Q: What surface of the target, an Asp/Glu racemase from Sulfitobacter, does this nanobody cover?
Target sequence: MASIICLHTARVHVATFAALFGEAGFAGTVDHVVRPGLLARARASGAGAVRADLDRTVDDMAGADAVLCTCSTLGPLIDDLARTDPRLVRIDRPMMTRAATLGGAALVVICLDSTRAATLDLLHDIAAQKDVDLRAEPLLCAEAWPLFEAGRTDDFARALAAKVRHKVAQRQDLRSVVLAQASMMGAQDHLADIGLPVLSSPPLAVDRAIAIARS
Starting nanobody: QVQLAESGGGLVQAGGSLRLSCAASGRTFRAARMGWFRQAPGKERDFVAGIFLKLGKTYYADSVKGRFTITRDNYKNTLYLQMDSLKPEDTAVYYCKGAYGNRESDTAIDVWGQGTLVTVSS

Backbone model:
């Protein structure tokens, strides 16, 4: 029977991803591991400071057929580890692969300026590897982040959607909107009627983890 | 398929007014959003005004806010741009855009008109 472990750094994601695996109809087992300390240390001292701990955490998951790390801050480390461990899924890689496939101008929504470079680098690297013409334009929504930290996830989603609509109205050339952080998934529902694909990471990452677990 | 046709352009003196129309023809056109863009000679095409059709929310470029008004007549399937207090810098070819897509089909579909020339003399 296939088994998947979700590695979270925020407890709020446990229920979110449990629901997504249920909606996808995955028949195997899904376990959730929450390590808030990894994120806290990565933010305080840089992602490199937690590499050894992350490596040990993943090693302790040797029985799982796939491991989905839902923290985008740890994404680059997950990519590094995935070079020798094909079970590992970086939360935003499946979404960025879909964005690159759409090509053209992508509006990339971010809330944490410290993640800007890693987020854009991933998308540009995928586009280059696929030989796709893609222009990523960041939209920084840092002012909304405190709403998410306070647990006001609906207010957060609405604030993001309002800023996205304002930018989309002005642009003649956008092919997609990319909600770069897993926390932004709720904004998709508020943007269903804007006439552009709006991508979020959790559903696509869940589909990828299932595909890996079944292979 | 849907086609868009602009009309109402022409020559007007500074301070004057014009009303542009954008008529949709063909099979039923259900854009998610529509808008007006303009291109002056030697310039990039710039945003003028837009509307998200389900919610009716409108947006304007700072340079036209308070002078231009975007509206839609659902019965005639026509988008309008009322342009008041025109300035020589408003001289441009004005284009209508209709955009719609389907989140589930993961597509974006843009339809553009051919443009209508507006000349504002000083």
């Amino acid at each position: 029977m296939a088994s998947i472990i979700c590695l979270h750094t925020a407890r709020v994601h446990v229920a979110t991803f449990a629901a997504l695996f249920g909606e996808a109809g995955f028949a195997g087992t899904v376990d959730h591991v929450v390590r808030p300390g990894l994120l806290a240390r990565a933010r305080a001292s840089g992602a490199g400071a937690v590499r050894a701990d992350l490596d040990r955490t993943v090693d302790d998951m040797a029985g799982a057929d796939a491991v989905l790390c839902t923290c985008s801050t740890l994404g680059p480390l997950i990519d590094d580890l995935a070079r020798t461990d094909p079970r590992l899924v970086r939360i935003d890689r499946p979404m960025m692969t879909r964005a690159a496939t759409l090509g053209g101008a992508a509006l990339v929504v971010i809330c944490l300026d410290s993640t800007r470079a890693a987020t854009l680098d991933l998308l540009h690297d995928i586009a280059a590897q696929k030989d796709v013409d893609l222009r990523a334009e960041p939209l920084l929504c840092a002012e909304a982040w405190p709403l998410f930290e306070a647990g006001r996830t609906d207010d957060f989603a609405r604030a993001l959607a309002a800023k996205v609509r304002h930018k989309v109205a002005q642009r003649q050339d956008l092919r997609s909107v990319v909600l770069a952080q897993a926390s932004m998934m709720g904004a998709q529902d508020h943007l269903a009627d804007i006439g552009l694909p709006v991508l979020s990471s959790p559903p696509l990452a869940v589909d990828r983890a299932i595909a890996i677990a079944r292979s | 398929q849907v086609q868009l046709a602009e009309s109402g352009g022409g020559l007007v003196q500074a301070g004057g007014s014009l009303r542009l129309s954008c008529a949709a023809s063909g099979r039923t056109f259900r854009a998610a959003r529509m808008g007006w863009f303009r291109q002056a000679p030697g310039k990039e095409r710039d945003f003028v005004a837009g509307i998200f059709l389900k919610l009716g929310k409108t947006y304007y470029a700072d340079s036209v806010k308070g002078r231009f008004t975007i509206t839609r007549d659902n019965y005639k399937n026509t988008l309008y741009l009322q342009m008041d207090s025109l300035k020589p810098e408003d001289t441009a070819v004005y284009y209508c855009k209709g955009a719609y897509g389907n989140r589930e089909s993961d597509t974006a579909i843009d339809v553009w008109g051919q443009g209508t020339l507006v000349t504002v003399s000083s």

A: It covers a helical stretch from target R165 to Q170, the following loop through R175, and another loop from D193 to P197, with R98 and L102 nearby. Numbering runs sequentially along each chain, without an antibody scheme. Every structure and binding outcome here is computed, and none is measured.

Q: With the starting nanobody as the reference, what is the binding consequence of S105T?

A: Binding is predicted to be greatly enhanced, and this candidate becomes the reference. Neither serine nor threonine at this CDR3 position keeps a steady hold on the target, so contacts do not explain the gain. The branched threonine might help set the loop's shape.

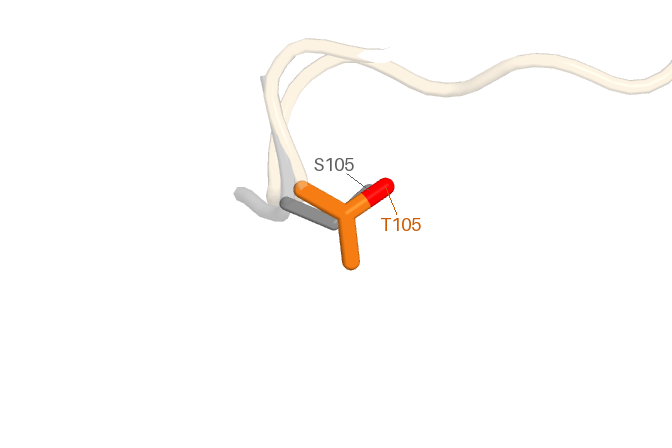
S105T, with the old side chain gray and the new one orange; target residues, blue in these close-ups, are too distant to appear. Each close-up shows one of several predicted models, with close polar atoms joined by dashes; only those that persist from model to model count as bonds in the text.

Q: Is F52Y likely to make the binder stickier?

A: No, likely unchanged, so the reference stays. In CDR2, phenylalanine packs against target R165, V168, A169 and I194. Tyrosine gives up V168 but hydrogen-bonds to the backbone of R165 and A169, while binder G101 gains a backbone hydrogen bond with target G195. The new bonds may only repay the cost of taking a hydroxyl out of water.

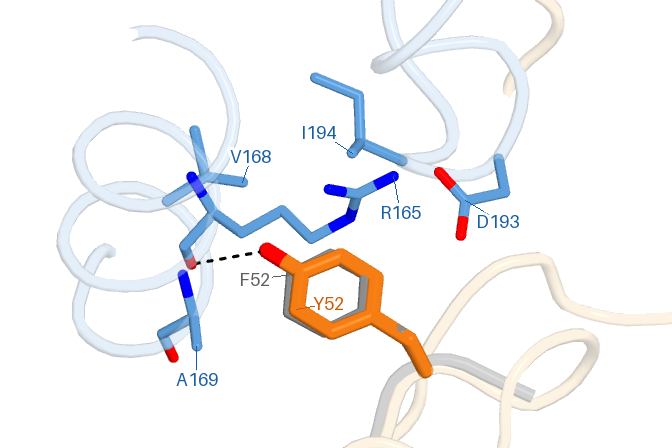
F52Y beside target R165, V168, A169 and I194.

Q: Does D110H cost us anything in binding?

A: Yes, the predicted loss is large, and we keep aspartate. It only grazes target Q172 and L174 from CDR3, yet with histidine the binder cannot be placed reliably. Such light contact explains little, though the negative charge may suit the arginine-rich surroundings.

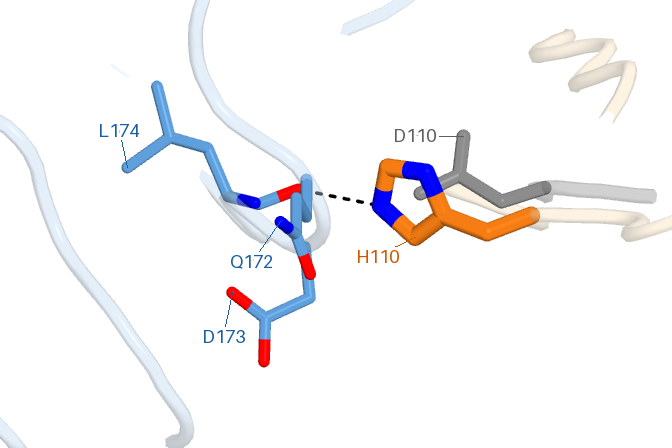
D110H near target Q172, D173 and L174.

Q: How would you summarise the effect of F52P?

A: Sharply reduced binding in the prediction, with no dependable pose, so it is dropped. Proline cannot supply the broad ring that rests on the target helix and I194, and it may distort the CDR2 backbone.

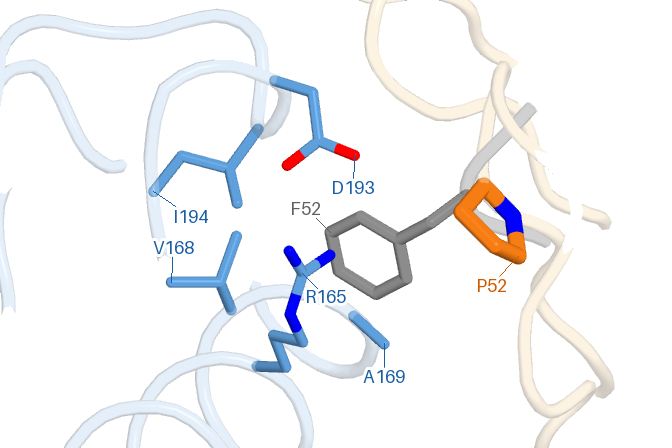
F52P overlaid on the reference pose, with target R165, V168, A169 and I194.

Q: Are A99L and A108E together likely to make it stickier?

A: No, likely far less sticky, and neither is kept. In CDR3, A99 brushes target G195 and A108 packs against target R175. Glutamate might seem a natural partner for that arginine, but the candidate has no trustworthy pose. Either larger side chain could crowd the interface.

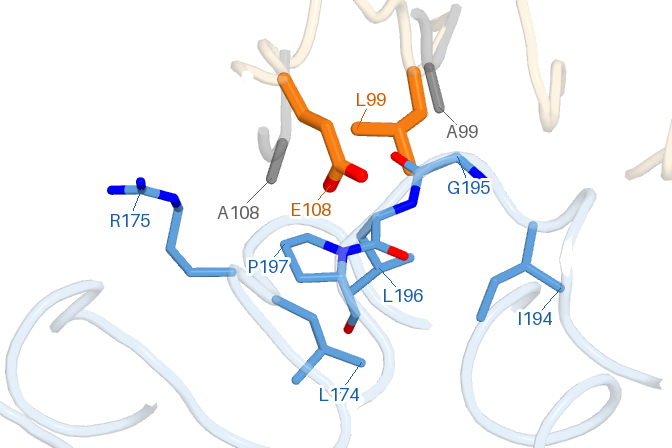
A99L and A108E overlaid on the reference pose, near target L174, R175 and G195.

Q: Do L55G and T107S together cost us anything?

A: Yes, a large predicted loss, so both are set aside. Glycine ends the light contact of CDR2's L55 with target R165 and D193, while serine in CDR3 skims target G195 to P197 as threonine does. Binder F37 also loses target Q170, and F52 loses V168. Trimming the side chains may loosen the loops, but this pair cannot apportion the blame.

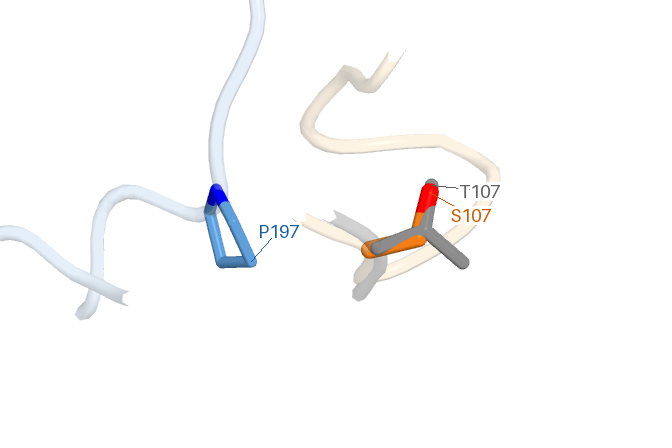
The T107S mutation of this pair, beside target P197.

Q: What is the binding consequence of Y59L with G101N?

A: Essentially unaltered in the prediction, so the reference stands. CDR2's Y59 lies on target R165, H166 and A169, whereas leucine holds only H166. In CDR3, asparagine packs against target G195 and P197, where glycine merely brushes G195 and L196. Binder F52 loses target V168, and R103 lets go of target Q188. Gains and losses may cancel.

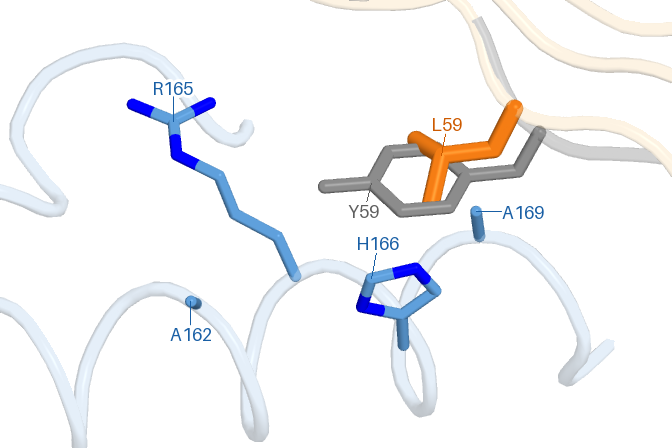
The Y59L mutation of this pair, with target R165, H166 and A169.

Q: Is T107S alone likely to make it stickier?

A: No, likely less sticky, so threonine stays. Its faint contact with target G195, L196 and P197 shrinks to P197 alone. Binder A108 picks up target L196, but R103 loses its hydrogen bond to the target Q188 backbone. Threonine's methyl group may help seat CDR3. The predicted drop is milder than with L55G included, suggesting that mutation adds harm.

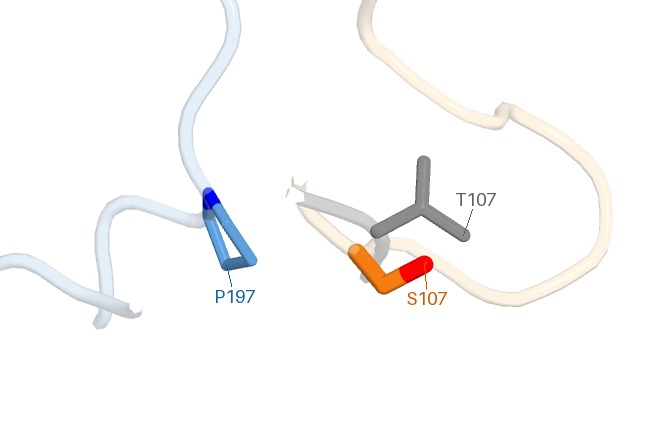
T107S beside target P197.

Q: Does D106N cost us binding?

A: Yes, a great deal by prediction, and it is discarded. CDR3's D106 forms a salt bridge with target R98 and packs against P197. Asparagine only grazes R98, L102 and P197, and binder R103 again loses its hydrogen bond to target Q188. The two side chains are almost the same size, which points to the charge as what matters.

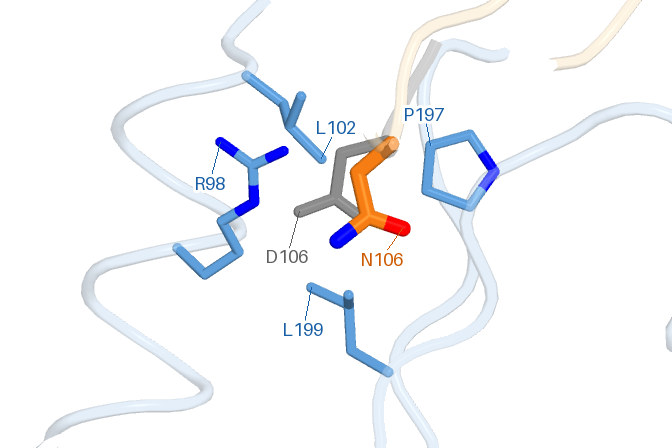
D106N with target R98, L102 and P197.

Q: What does A108Q do to binding?

A: It is predicted to weaken it severely, so alanine stays. The contact with target R175 gives way to an uncertain pose. Glutamine is uncharged and is the only mutation here, so there may simply be too little room for a long side chain.

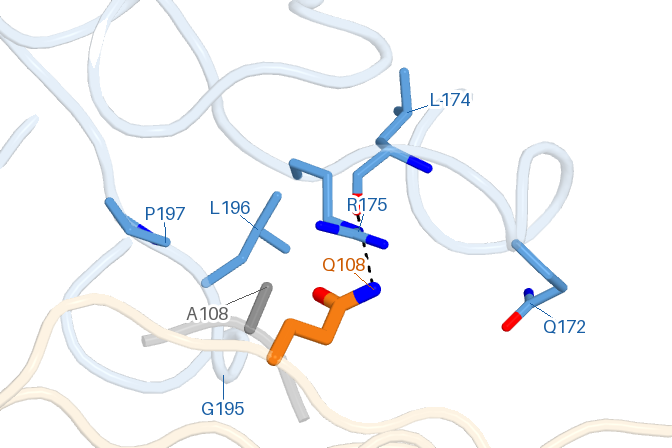
A108Q among target L174, R175, L196 and P197.

Q: Is R33L likely to make the binder stickier?

A: No, likely much less sticky, and it is not retained. CDR1's R33 packs against target V168 and hydrogen-bonds to the I194 backbone. Leucine is hydrophobic like those residues, but its side chain cannot donate that bond, which may be why no convincing pose emerges.

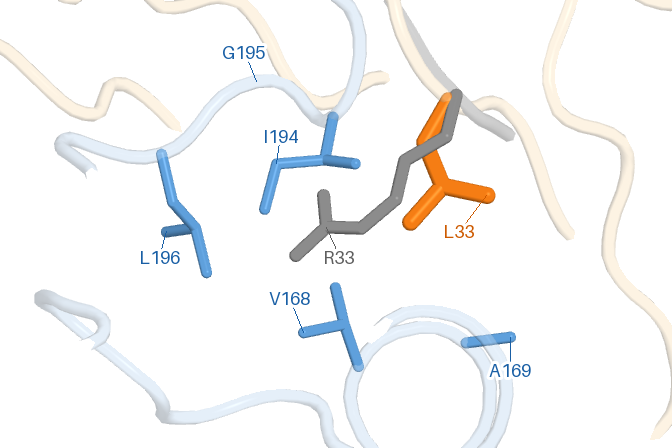
R33L near target V168, I194 and G195.

Q: Is there a cost to combining R33L and A108P?

A: Yes, a heavy predicted one, and the reference is unchanged. The pair replaces the residues touching target V168, I194 and R175, and the binder's placement is again unreliable. R33L does that by itself, so we learn little about the proline.

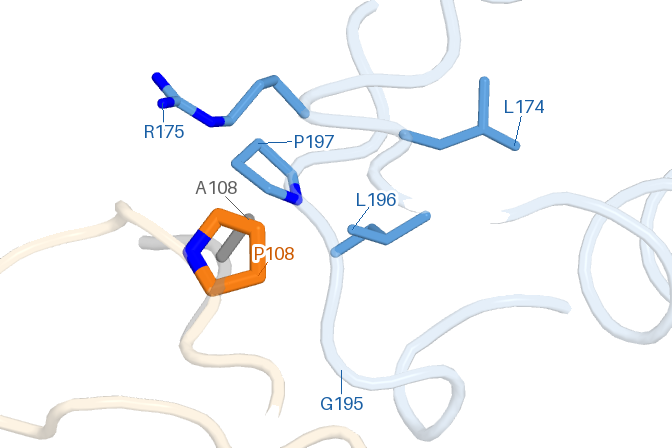
The A108P mutation of this pair, near target L174, R175 and L196.

Q: How would you summarise F52D?

A: Greatly reduced predicted binding, so it is left behind. Despite target R165 nearby, no credible pose forms. Aspartate removes the aromatic ring and would put a charge against hydrophobic V168, A169 and I194, probably a poor exchange.

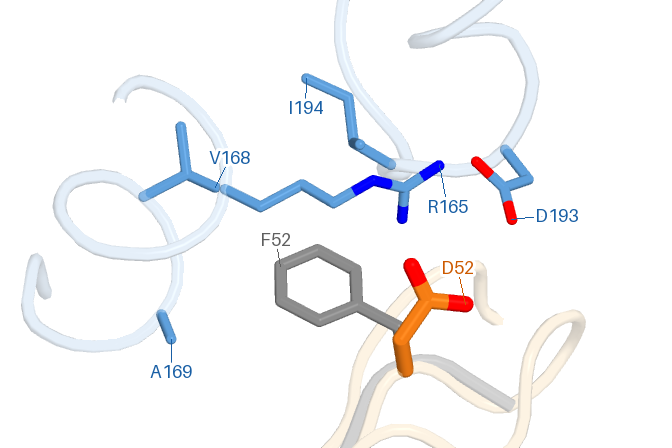
F52D overlaid on the reference pose, with target R165, V168, A169 and I194.

Q: Is Y59Q likely to make it stickier?

A: No, likely far less sticky, so tyrosine remains. Its packing along target R165, H166 and A169 is replaced by a doubtful pose. Since leucine is tolerated here, at least alongside G101N, the position may need hydrophobic surface more than a polar tip.

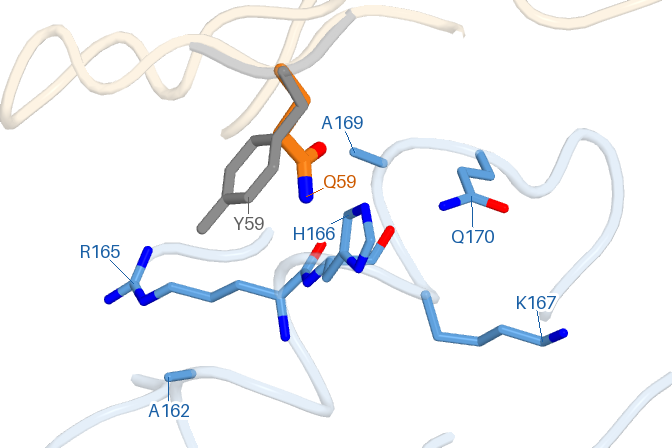
Y59Q overlaid on the reference pose, with target R165, H166 and A169.

Q: Does A108P alone cost us anything?

A: Yes, the computed loss is large, and it is not adopted. Proline keeps target R175 and adds L196, although binder R103 loses its hydrogen bond to target Q188. These contacts hardly explain so large a drop. Proline's rigid ring and missing backbone NH may disturb CDR3.

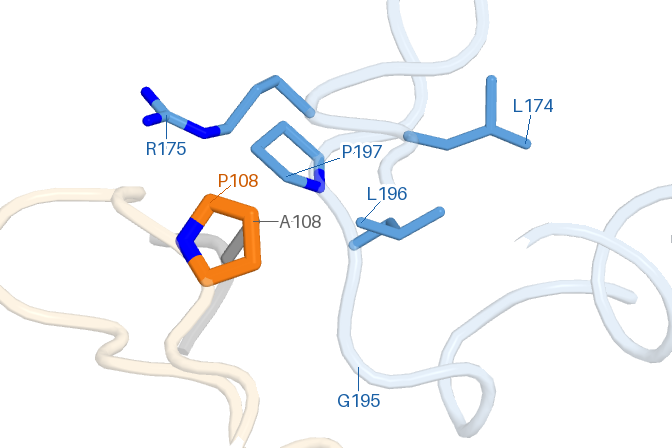
A108P with target R175, L196 and P197.

Q: What is the binding consequence of G101V?

A: Enhanced binding is predicted, and this candidate becomes the reference. Valine packs against target G195 and L196, which glycine only brushes, plausibly filling a gap with nonpolar surface. Binder R33 gains a hydrogen bond to the G195 backbone, and target R175 gains a hydrogen bond from A108's backbone and a salt bridge with D110. Binder F37 loses target Q170 and R103 leaves target Q188, so that Q188 contact appears dispensable.

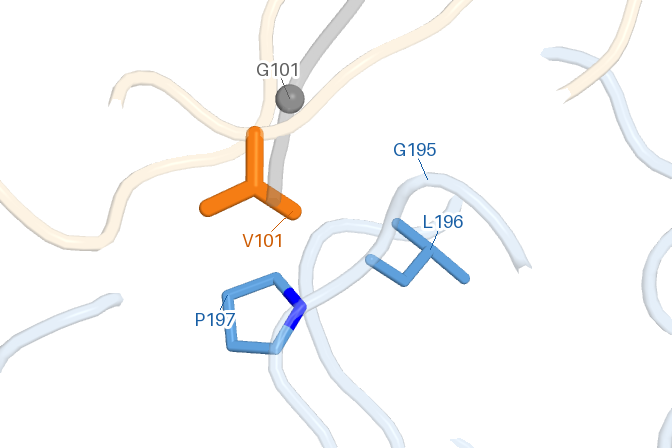
G101V against target G195, L196 and P197.

Q: Are F52Y and K57D together likely to make it stickier?

A: Yes, likely stickier, and both enter the reference. In CDR2, K57 has no steady target contact, whereas aspartate forms a salt bridge with target R165. Tyrosine again trades V168 for hydrogen bonds to the target R165 and A169 backbone. Binder F37 regains target Q170, while D110 loses its bridge to R175. F52Y alone makes little predicted difference on the earlier reference, which hints at the charge reversal, but K57D is never tested separately.

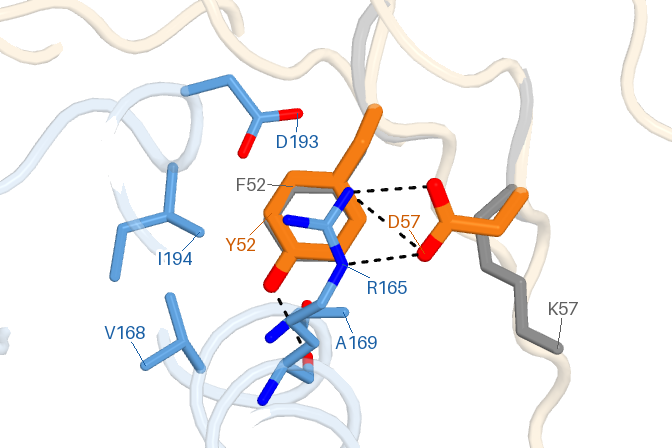
F52Y and K57D with target R165, V168, A169 and I194.

Q: Which design comes out best?

A: The one carrying F52Y, K57D, G101V and S105T, with a confidently modelled interface and far better predicted binding than the start.
Final nanobody: QVQLAESGGGLVQAGGSLRLSCAASGRTFRAARMGWFRQAPGKERDFVAGIYLKLGDTYYADSVKGRFTITRDNYKNTLYLQMDSLKPEDTAVYYCKGAYVNRETDTAIDVWGQGTLVTVSS

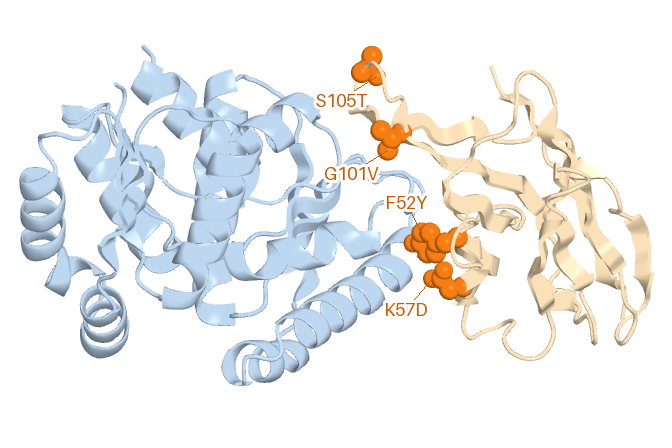
The final complex, with the target pale blue, the binder pale orange and the mutated side chains as orange spheres.

Q: What does this target want from a binder?

A: The predictions favor an aromatic residue at binder position 52 and tyrosine, or possibly leucine, at 59, both against the target helix. They favor arginine at 33 to reach the backbone of target I194 and G195, and valine at 101 to cover G195 and L196. Aspartate at 106 pairs with target R98, and aspartate at 57 probably helps through R165. Framework F37, R45, F47 and W112 cover target A169 to Q172, though their importance is untested.

Within CDR3, the predictions also prefer threonine at 105 and 107, alanine at 108 and aspartate at 110, even where contact is light or absent. They disfavor proline or aspartate at 52, glutamine at 59, leucine at 33, neutralising D106, and a long side chain or proline at 108.